# Designing a minibinder for the DNA-binding protein Ner

Target, the bacterial DNA-binding protein Ner: MNGNEVINHVDWHRIDIVAAIHKAGFTMRELSTAAGLAPDTLKNALHRHYPKGERIIADVLGTMPEHIWPSRYSYKRRM

Starting binder: MSLKQLLKDLEKELKKAKTPEDVIKVSLKFFEALEEASENHSDKEIEDVVNKFSDYKRDKIAKDEDASIIIVRHYIRYKRARRAAQ

Here is the predicted structure of the unmutated complex.
């Protein structure tokens, strides 16, 4: 049971995210500026919930934000 | 078209842009023109132009989340196409 919950909560490590972006041929800074953000703004998504930045990162990696940060998106509606 | 002329045209069009949709349209035209112009320029020159473009549009899209995402998505597509052509 906890293995599934850990998998559902286990976010990518920041180092792995940055490495994946580099392997895709981009840097965090260039994506940030291309989006019209300050050069260091996009990296805030590595440290805290930042939906805009998370979607940008997921787009470059060809996936969804909830696949990179399950813990930030693992909740459904609180009911 | 030269990179200098591209930036000059971009600045002129962004001054006219009133809505986020206008900024998106200008940005798409910019990336299309950049793709054609960039064949004969270094990656460093291209990055410099993209950074100046980002400076111009920052005030225009500060509150519009969708505009930022659409624009960066086109940047990603542009850069991948440039690398595939090399």
């Amino acid at each position: 049971m906890n293995g599934n919950e850990v998998i559902n909560h286990v976010d990518w490590h920041r180092i792995d995210i940055v490495a994946a972006i580099h392997k895709a041929g981009f840097t965090m800074r260039e994506l940030s500026t291309a989006a019209g953000l300050a050069p260091d703004t996009l990296k805030n998504a590595l440290h805290r919930h930042y939906p805009k930045g998370e979607r940008i990162i997921a787009d470059v990696l060809g996936t969804m934000p909830e696949h990179i940060w399950p813990s930030r998106y693992s909740y459904k509606r609180r009911m | 078209m030269s990179l200098k002329q591209l930036l000059k045209d971009l600045e002129k069009e962004l001054k006219k842009a009133k809505t986020p949709e206008d900024v998106i349209k200008v940005s798409l035209k910019f990336f299309e023109a950049l793709e054609e112009a960039s064949e004969n320029h270094s990656d460093k020159e291209i990055e410099d132009v993209v950074n100046k473009f980002s400076d111009y549009k920052r005030d225009k899209i500060a509150k519009d989340e969708d505009a930022s995402i659409i624009i960066v998505r086109h940047y990603i597509r542009y850069k991948r196409a440039r690398r595939a052509a090399q």

Every structure and effect described here comes from a model's prediction of the interface, not from measurement.

## Mutant 1

What does R58F/I76W do to the starting binder?

Result: Predicted affinity falls sharply, so the starting design remains the baseline. There, R58 hydrogen-bonds to the target's L37 backbone, and I76 nestles against target F26, L31 and V60. The mutant cannot be placed reliably. Tryptophan may be too bulky for that hydrophobic patch, though either replacement could be responsible.

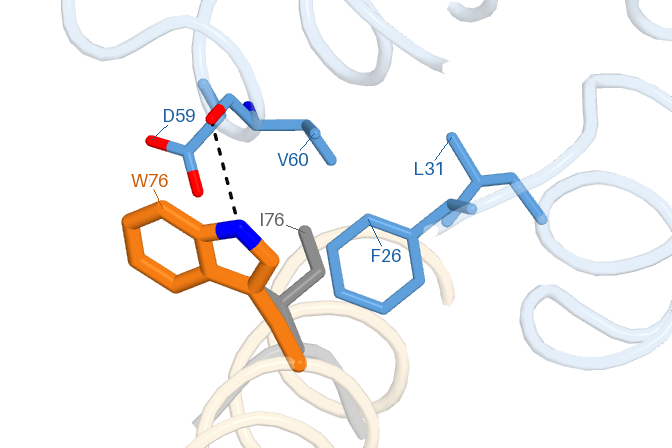
I76W beside target F26, L31, D59 and V60, with the old side chain gray, the new one orange and target residues blue. Only one of the repeated predictions is pictured each time, with dashes for its possible hydrogen bonds; only those that persist from model to model count as bonds in the text.

## Mutant 2

How does S68E/R83H, in the binder's fourth helix, compare?

Result: It scores below the baseline. E68 forms a salt bridge with target K52 but gives up serine's hydrogen bond to the target's A35 backbone, while H83 loses arginine's hold on target G25. The new charge pair apparently does not cover those losses.

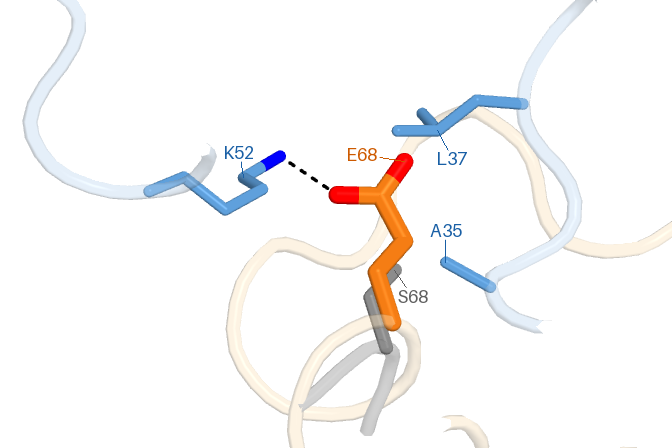
S68E with target A35, L37 and K52.

## Mutant 3

What follows from A62V/R83E?

Result: Computed binding goes down. Binder loop residue 62 loses its faint contact with target K52, and S68 no longer rests against target A35. E83 only grazes target G25, plausibly because glutamate cannot donate the hydrogen bond that arginine offers to that backbone.

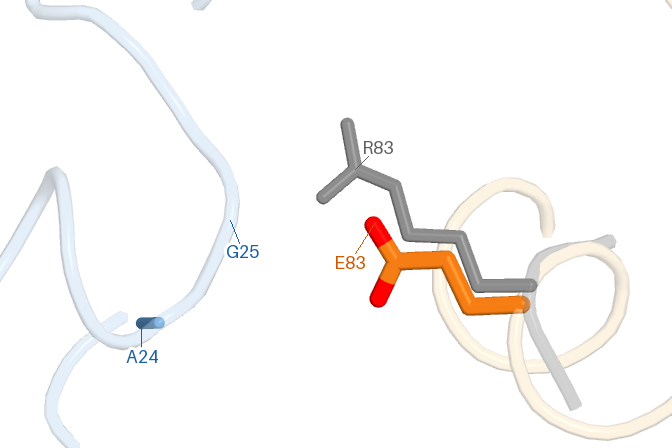
R83E near target A24 and G25.

## Mutant 4

How does the binder fare with K57D/E65F?

Result: The predicted loss is large. In helix 3, the short D57 lacks lysine's hydrogen bond to the target's A34 backbone, and in the loop, F65 only brushes target K52, where glutamate sits snugly. Binder A62 gains a backbone hydrogen bond to that lysine, but R83 loses its bond to target G25.

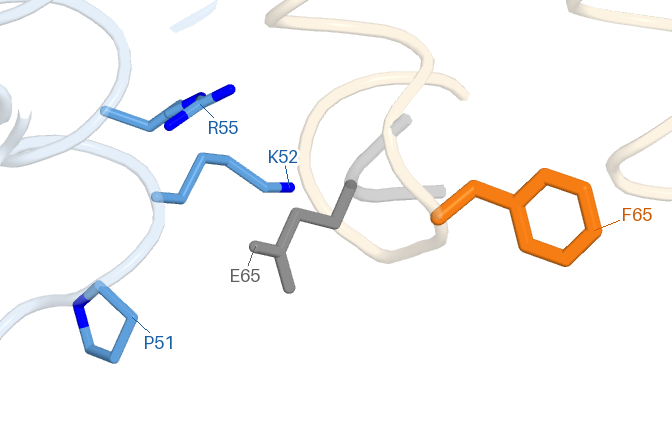
E65F with target P51, K52 and R55.

## Mutant 5

What is the effect of K79L/R83K, near the end of helix 4?

Result: The mutant scores far below the baseline. In the baseline, both residues hydrogen-bond to the target's G25 backbone, and K79 forms a salt bridge with target E30. Leucine's side chain can do neither, which may be why no dependable binding arrangement emerges.

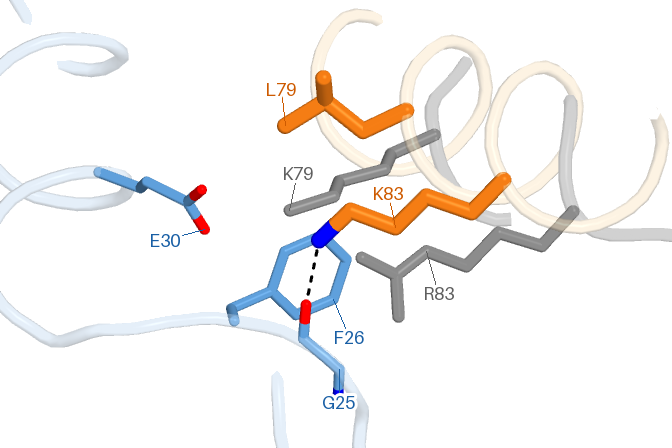
K79L/R83K beside target G25, F26 and E30.

## Mutant 6

And K79R/R83Y, at the same positions?

Result: This pair is predicted to weaken binding. R79 keeps the salt bridge to target E30 and the hydrogen bond to target G25, whereas Y83 makes no lasting contact. Losing R83's backbone bond is a plausible cause, although R79 also lies less closely against E30.

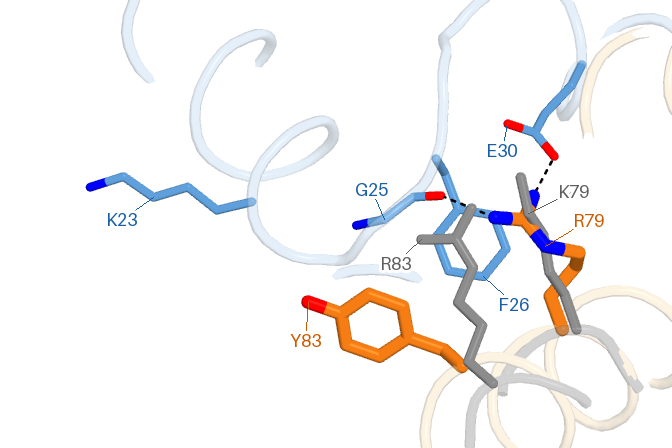
K79R/R83Y with target K23, G25, F26 and E30.

## Mutant 7

Where does S54H/V72W stand against the baseline?

Result: Computed binding drops steeply. V72 fits among target L31, A34, A35 and I56; W72 reaches toward target F26, D59 and V60, and the binder shifts. H54 lacks serine's hydrogen bond to target T33, and the bonds from S68 to target K52 and Y75 to target E30 vanish. The large ring probably pushes the helix out of place.

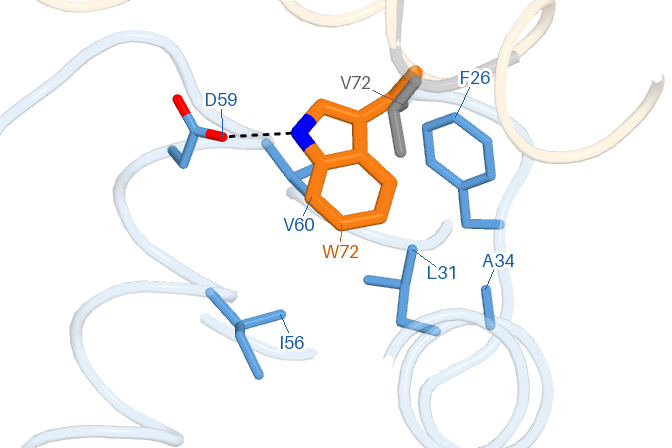
V72W among target F26, L31, A34, I56, D59 and V60, with the old binder superimposed on the mutant's pose.

## Mutant 8

What happens with I61V/S68P?

Result: Predicted affinity rises, and this mutant becomes the baseline. P68 gives up serine's hydrogen bonds to target A35 and K52 but still lies against both and adds target L37. V61 touches target G36 more lightly than isoleucine does. Target K52 now hydrogen-bonds to the binder's backbone at A62 and D64 instead of resting on E65, and R58 reaches target A38. Proline is often tolerated in a helix's first turn and may help shape the preceding loop, but its effect is not separated from that of V61.

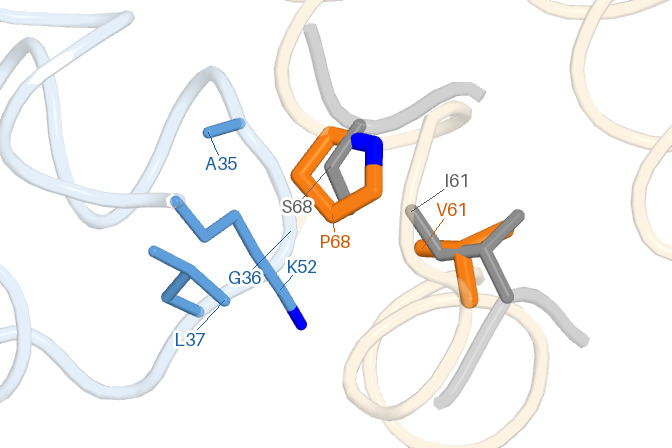
I61V/S68P with target A35, G36, L37 and K52.

## Mutant 9

What does P68T/R83L do to this baseline?

Result: It brings a large predicted loss. T68 lacks proline's contact with target L37, and L83 touches target G25 without arginine's hydrogen bond. Binder R58 also comes away from target L37 and A38, and A62 loses its bond to target K52. This fits a role for proline in organizing the region, though R83L may contribute.

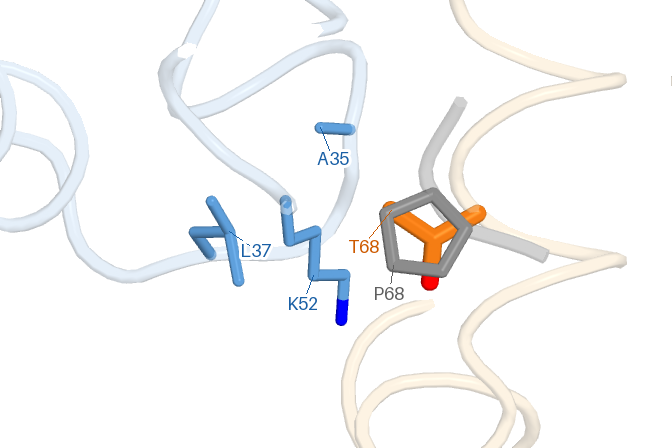
P68T beside target A35, L37 and K52.

## Mutant 10

How does E45D/K57Y, in helix 3, perform?

Result: Computed binding goes up, and both replacements are carried forward. Binder residue 45 has no lasting target contact in either form. Y57, like the baseline's lysine, hydrogen-bonds to the target's A34 backbone and lies on target G36. A flat ring may cover glycine better, but the unchanged contacts do not explain the gain.

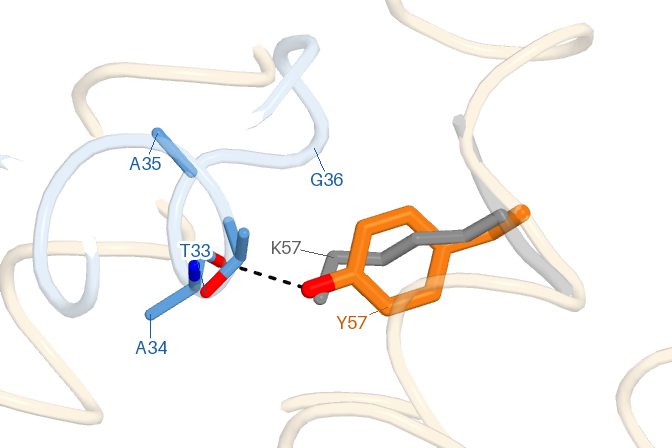
K57Y with target T33, A34, A35 and G36.

## Mutant 11

What comes of I71K/R80Y?

Result: Binding is predicted to weaken greatly. In the baseline, I71 skims target A34 and R80 hydrogen-bonds to the target's V60 backbone; the mutant's placement is uncertain. Tyrosine may fail to reproduce that bond, or a charge at position 71 may disturb the binder's own packing.

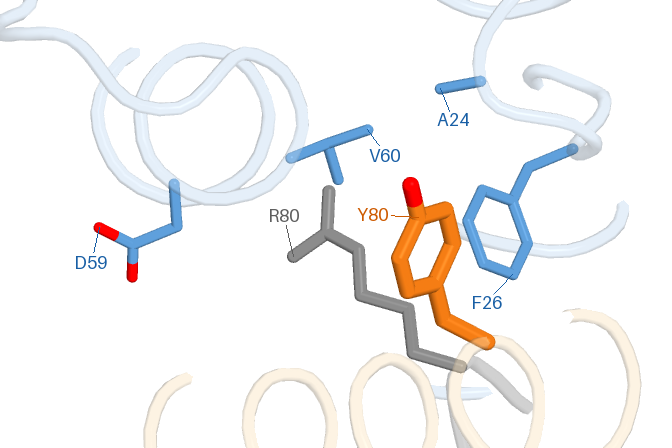
R80Y near target A24, F26, D59 and V60.

## Mutant 12

Which way does I69E/Y75I move the prediction?

Result: Predicted affinity falls a long way. Baseline I69 leans on target R55 and I56, while Y75 covers target F26, E30 and A34 and hydrogen-bonds to E30. The mutant has no trustworthy pose, perhaps because it removes both a hydrophobic contact and tyrosine's ring and hydroxyl.

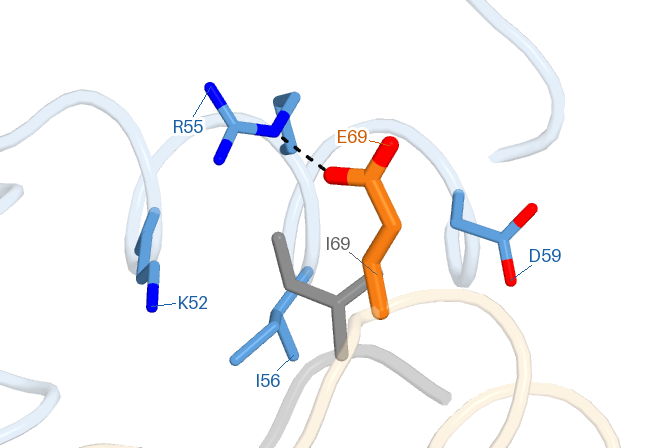
I69E with target K52, R55, I56 and D59.

## Mutant 13

How does E47V/Y75M compare?

Result: It scores far below the baseline. No convincing complex is predicted. Since binder E47 has no lasting target contact, suspicion falls on Y75M: methionine is hydrophobic but offers neither a flat ring to target F26 nor a hydroxyl to target E30.

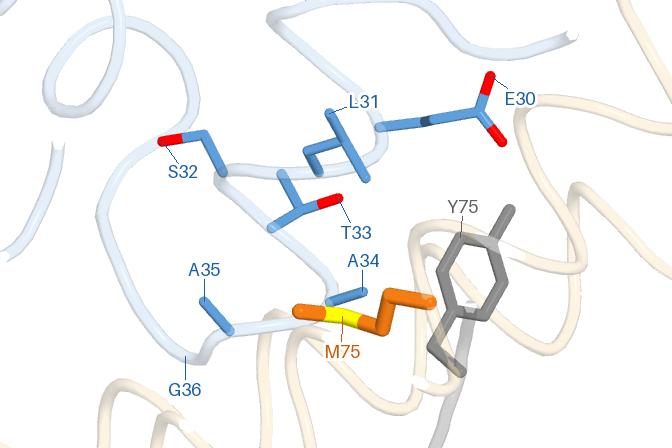
Y75M beside target residues E30 through G36, with the mutant superimposed on the baseline's pose.

## Mutant 14

What is the outcome of R58I/R73N?

Result: Computed binding goes down sharply. Baseline R58 lies on target G36, and R73 forms a salt bridge with target D59 despite the nearby positive charge of target R55. Neutral asparagine cannot keep that bridge, but without a reliable pose for the mutant the cause stays open.

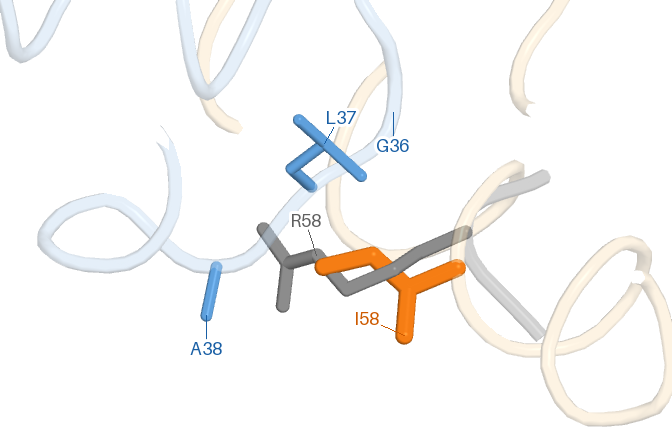
R58I with target G36, L37 and A38.

## Mutant 15

What does E47M/K79L change?

Result: There is a large predicted loss, and the binder finds no settled position. K79 lies against target F26 and pairs with target E30, whereas binder E47 makes no regular contact. Both mutants containing K79L fare badly, which suggests that the positive charge matters.

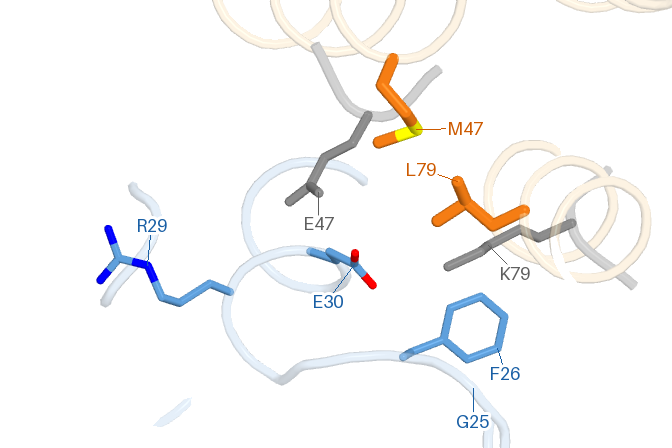
The E47M/K79L mutant with target G25, F26, R29 and E30.

## Mutant 16

How does the binder respond to S54E/I76S?

Result: Predicted affinity drops steeply, and the mutant's binding mode is unclear. Glutamate cannot donate S54's hydrogen bond to the target's T33 backbone, and a small, polar serine at 76 would leave target F26, L31 and V60 poorly covered. Together with I76W, this hints that the patch prefers a medium-sized hydrophobic side chain, although neither replacement is tested alone.

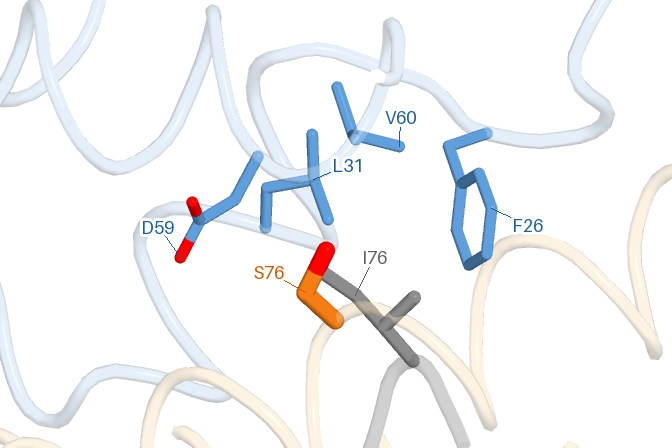
I76S near target F26, L31, D59 and V60, with the mutant superimposed on the baseline's pose.

## Mutant 17

What happens with Y75F/K79F?

Result: The pair is predicted to weaken binding considerably. Both rings still touch target F26, but Y75's hydrogen bond and K79's salt bridge to target E30 are gone. Binder V72 also loses target L31, while E65 gains a salt bridge to target R55. Nonpolar contact seems a poor substitute for giving E30 polar partners.

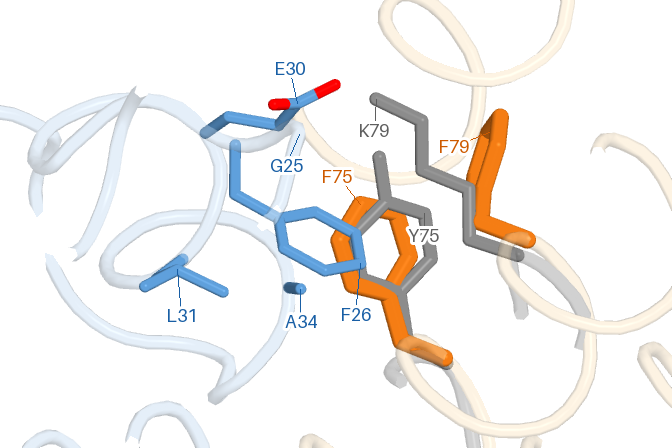
Y75F/K79F with target G25, F26, E30, L31 and A34.

## Mutant 18

Where does A62E/D66E land?

Result: It scores above the baseline and takes its place. Binder residue 62 keeps its backbone hydrogen bond to target K52, and residue 66 has no lasting target contact before or after. Extra negative charge near target K52 and R55 may help, but the contacts show no clear reason.

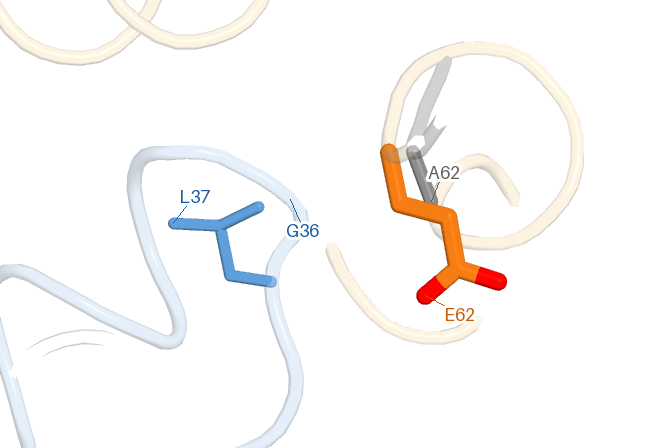
A62E with target G36 and L37.

## Mutant 19

What is the effect of E62R/I69Y?

Result: Computed binding goes down, so the baseline stays. R62 keeps the backbone bond to target K52 but brings a like charge near it. Isoleucine at 69 touches target K52 and R55, whereas tyrosine touches target R55, I56 and D59. Binder R58 and V61 lose contact with target A38 and G36, respectively. Either the charge reversal or the added bulk could be the cause.

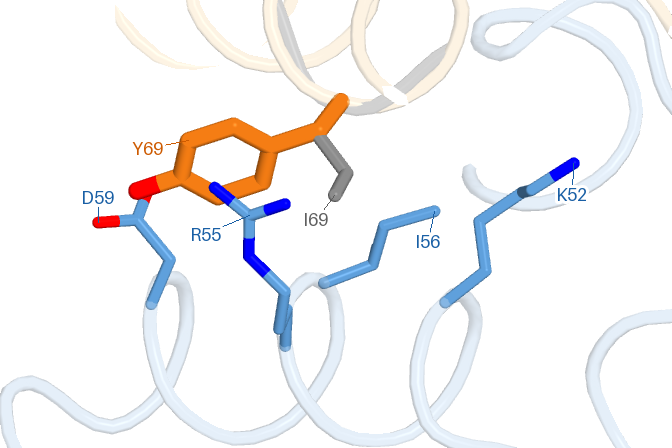
I69Y beside target K52, R55, I56 and D59.

## The best design

Mutant 18 is the best overall and scores far above the starting binder. It carries E45D/K57Y/I61V/A62E/D66E/S68P.

Final sequence: MSLKQLLKDLEKELKKAKTPEDVIKVSLKFFEALEEASENHSDKDIEDVVNKFSDYYRDKVEKDEEAPIIIVRHYIRYKRARRAAQ

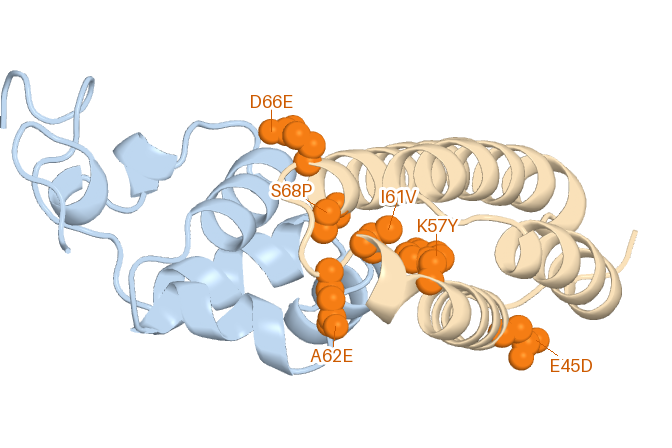
The final complex, with the target pale blue, the binder pale orange and side chains that differ from the start as orange spheres.

## What Ner wants from a binder

Every mutant pairs two replacements, so preferences at single positions are inferences.

The predictions favor a hydrophobic center on binder helix 4: V72 against target L31, A34, A35 and I56, and I76 against target F26, L31 and V60, with I69 alongside. Around it they favor polar partners: Y75 and a positively charged residue 79 for target E30, R73 for target D59, and R80 for the target's V60 backbone. All mutants that replace R83 score lower, although it makes no steady contact in the final model.

Along the target's T33 to A38 stretch, the favored binder offers hydrogen bonds from S54 and Y57 and close contact from R58, V61 and P68. Its acidic loop presents the backbone of E62 and D64 to target K52.

The predictions argue against tryptophan at binder position 72 or 76, a small polar residue at 76, threonine in place of P68, and nonpolar replacements at 75 or 79 that deprive target E30 of its partners.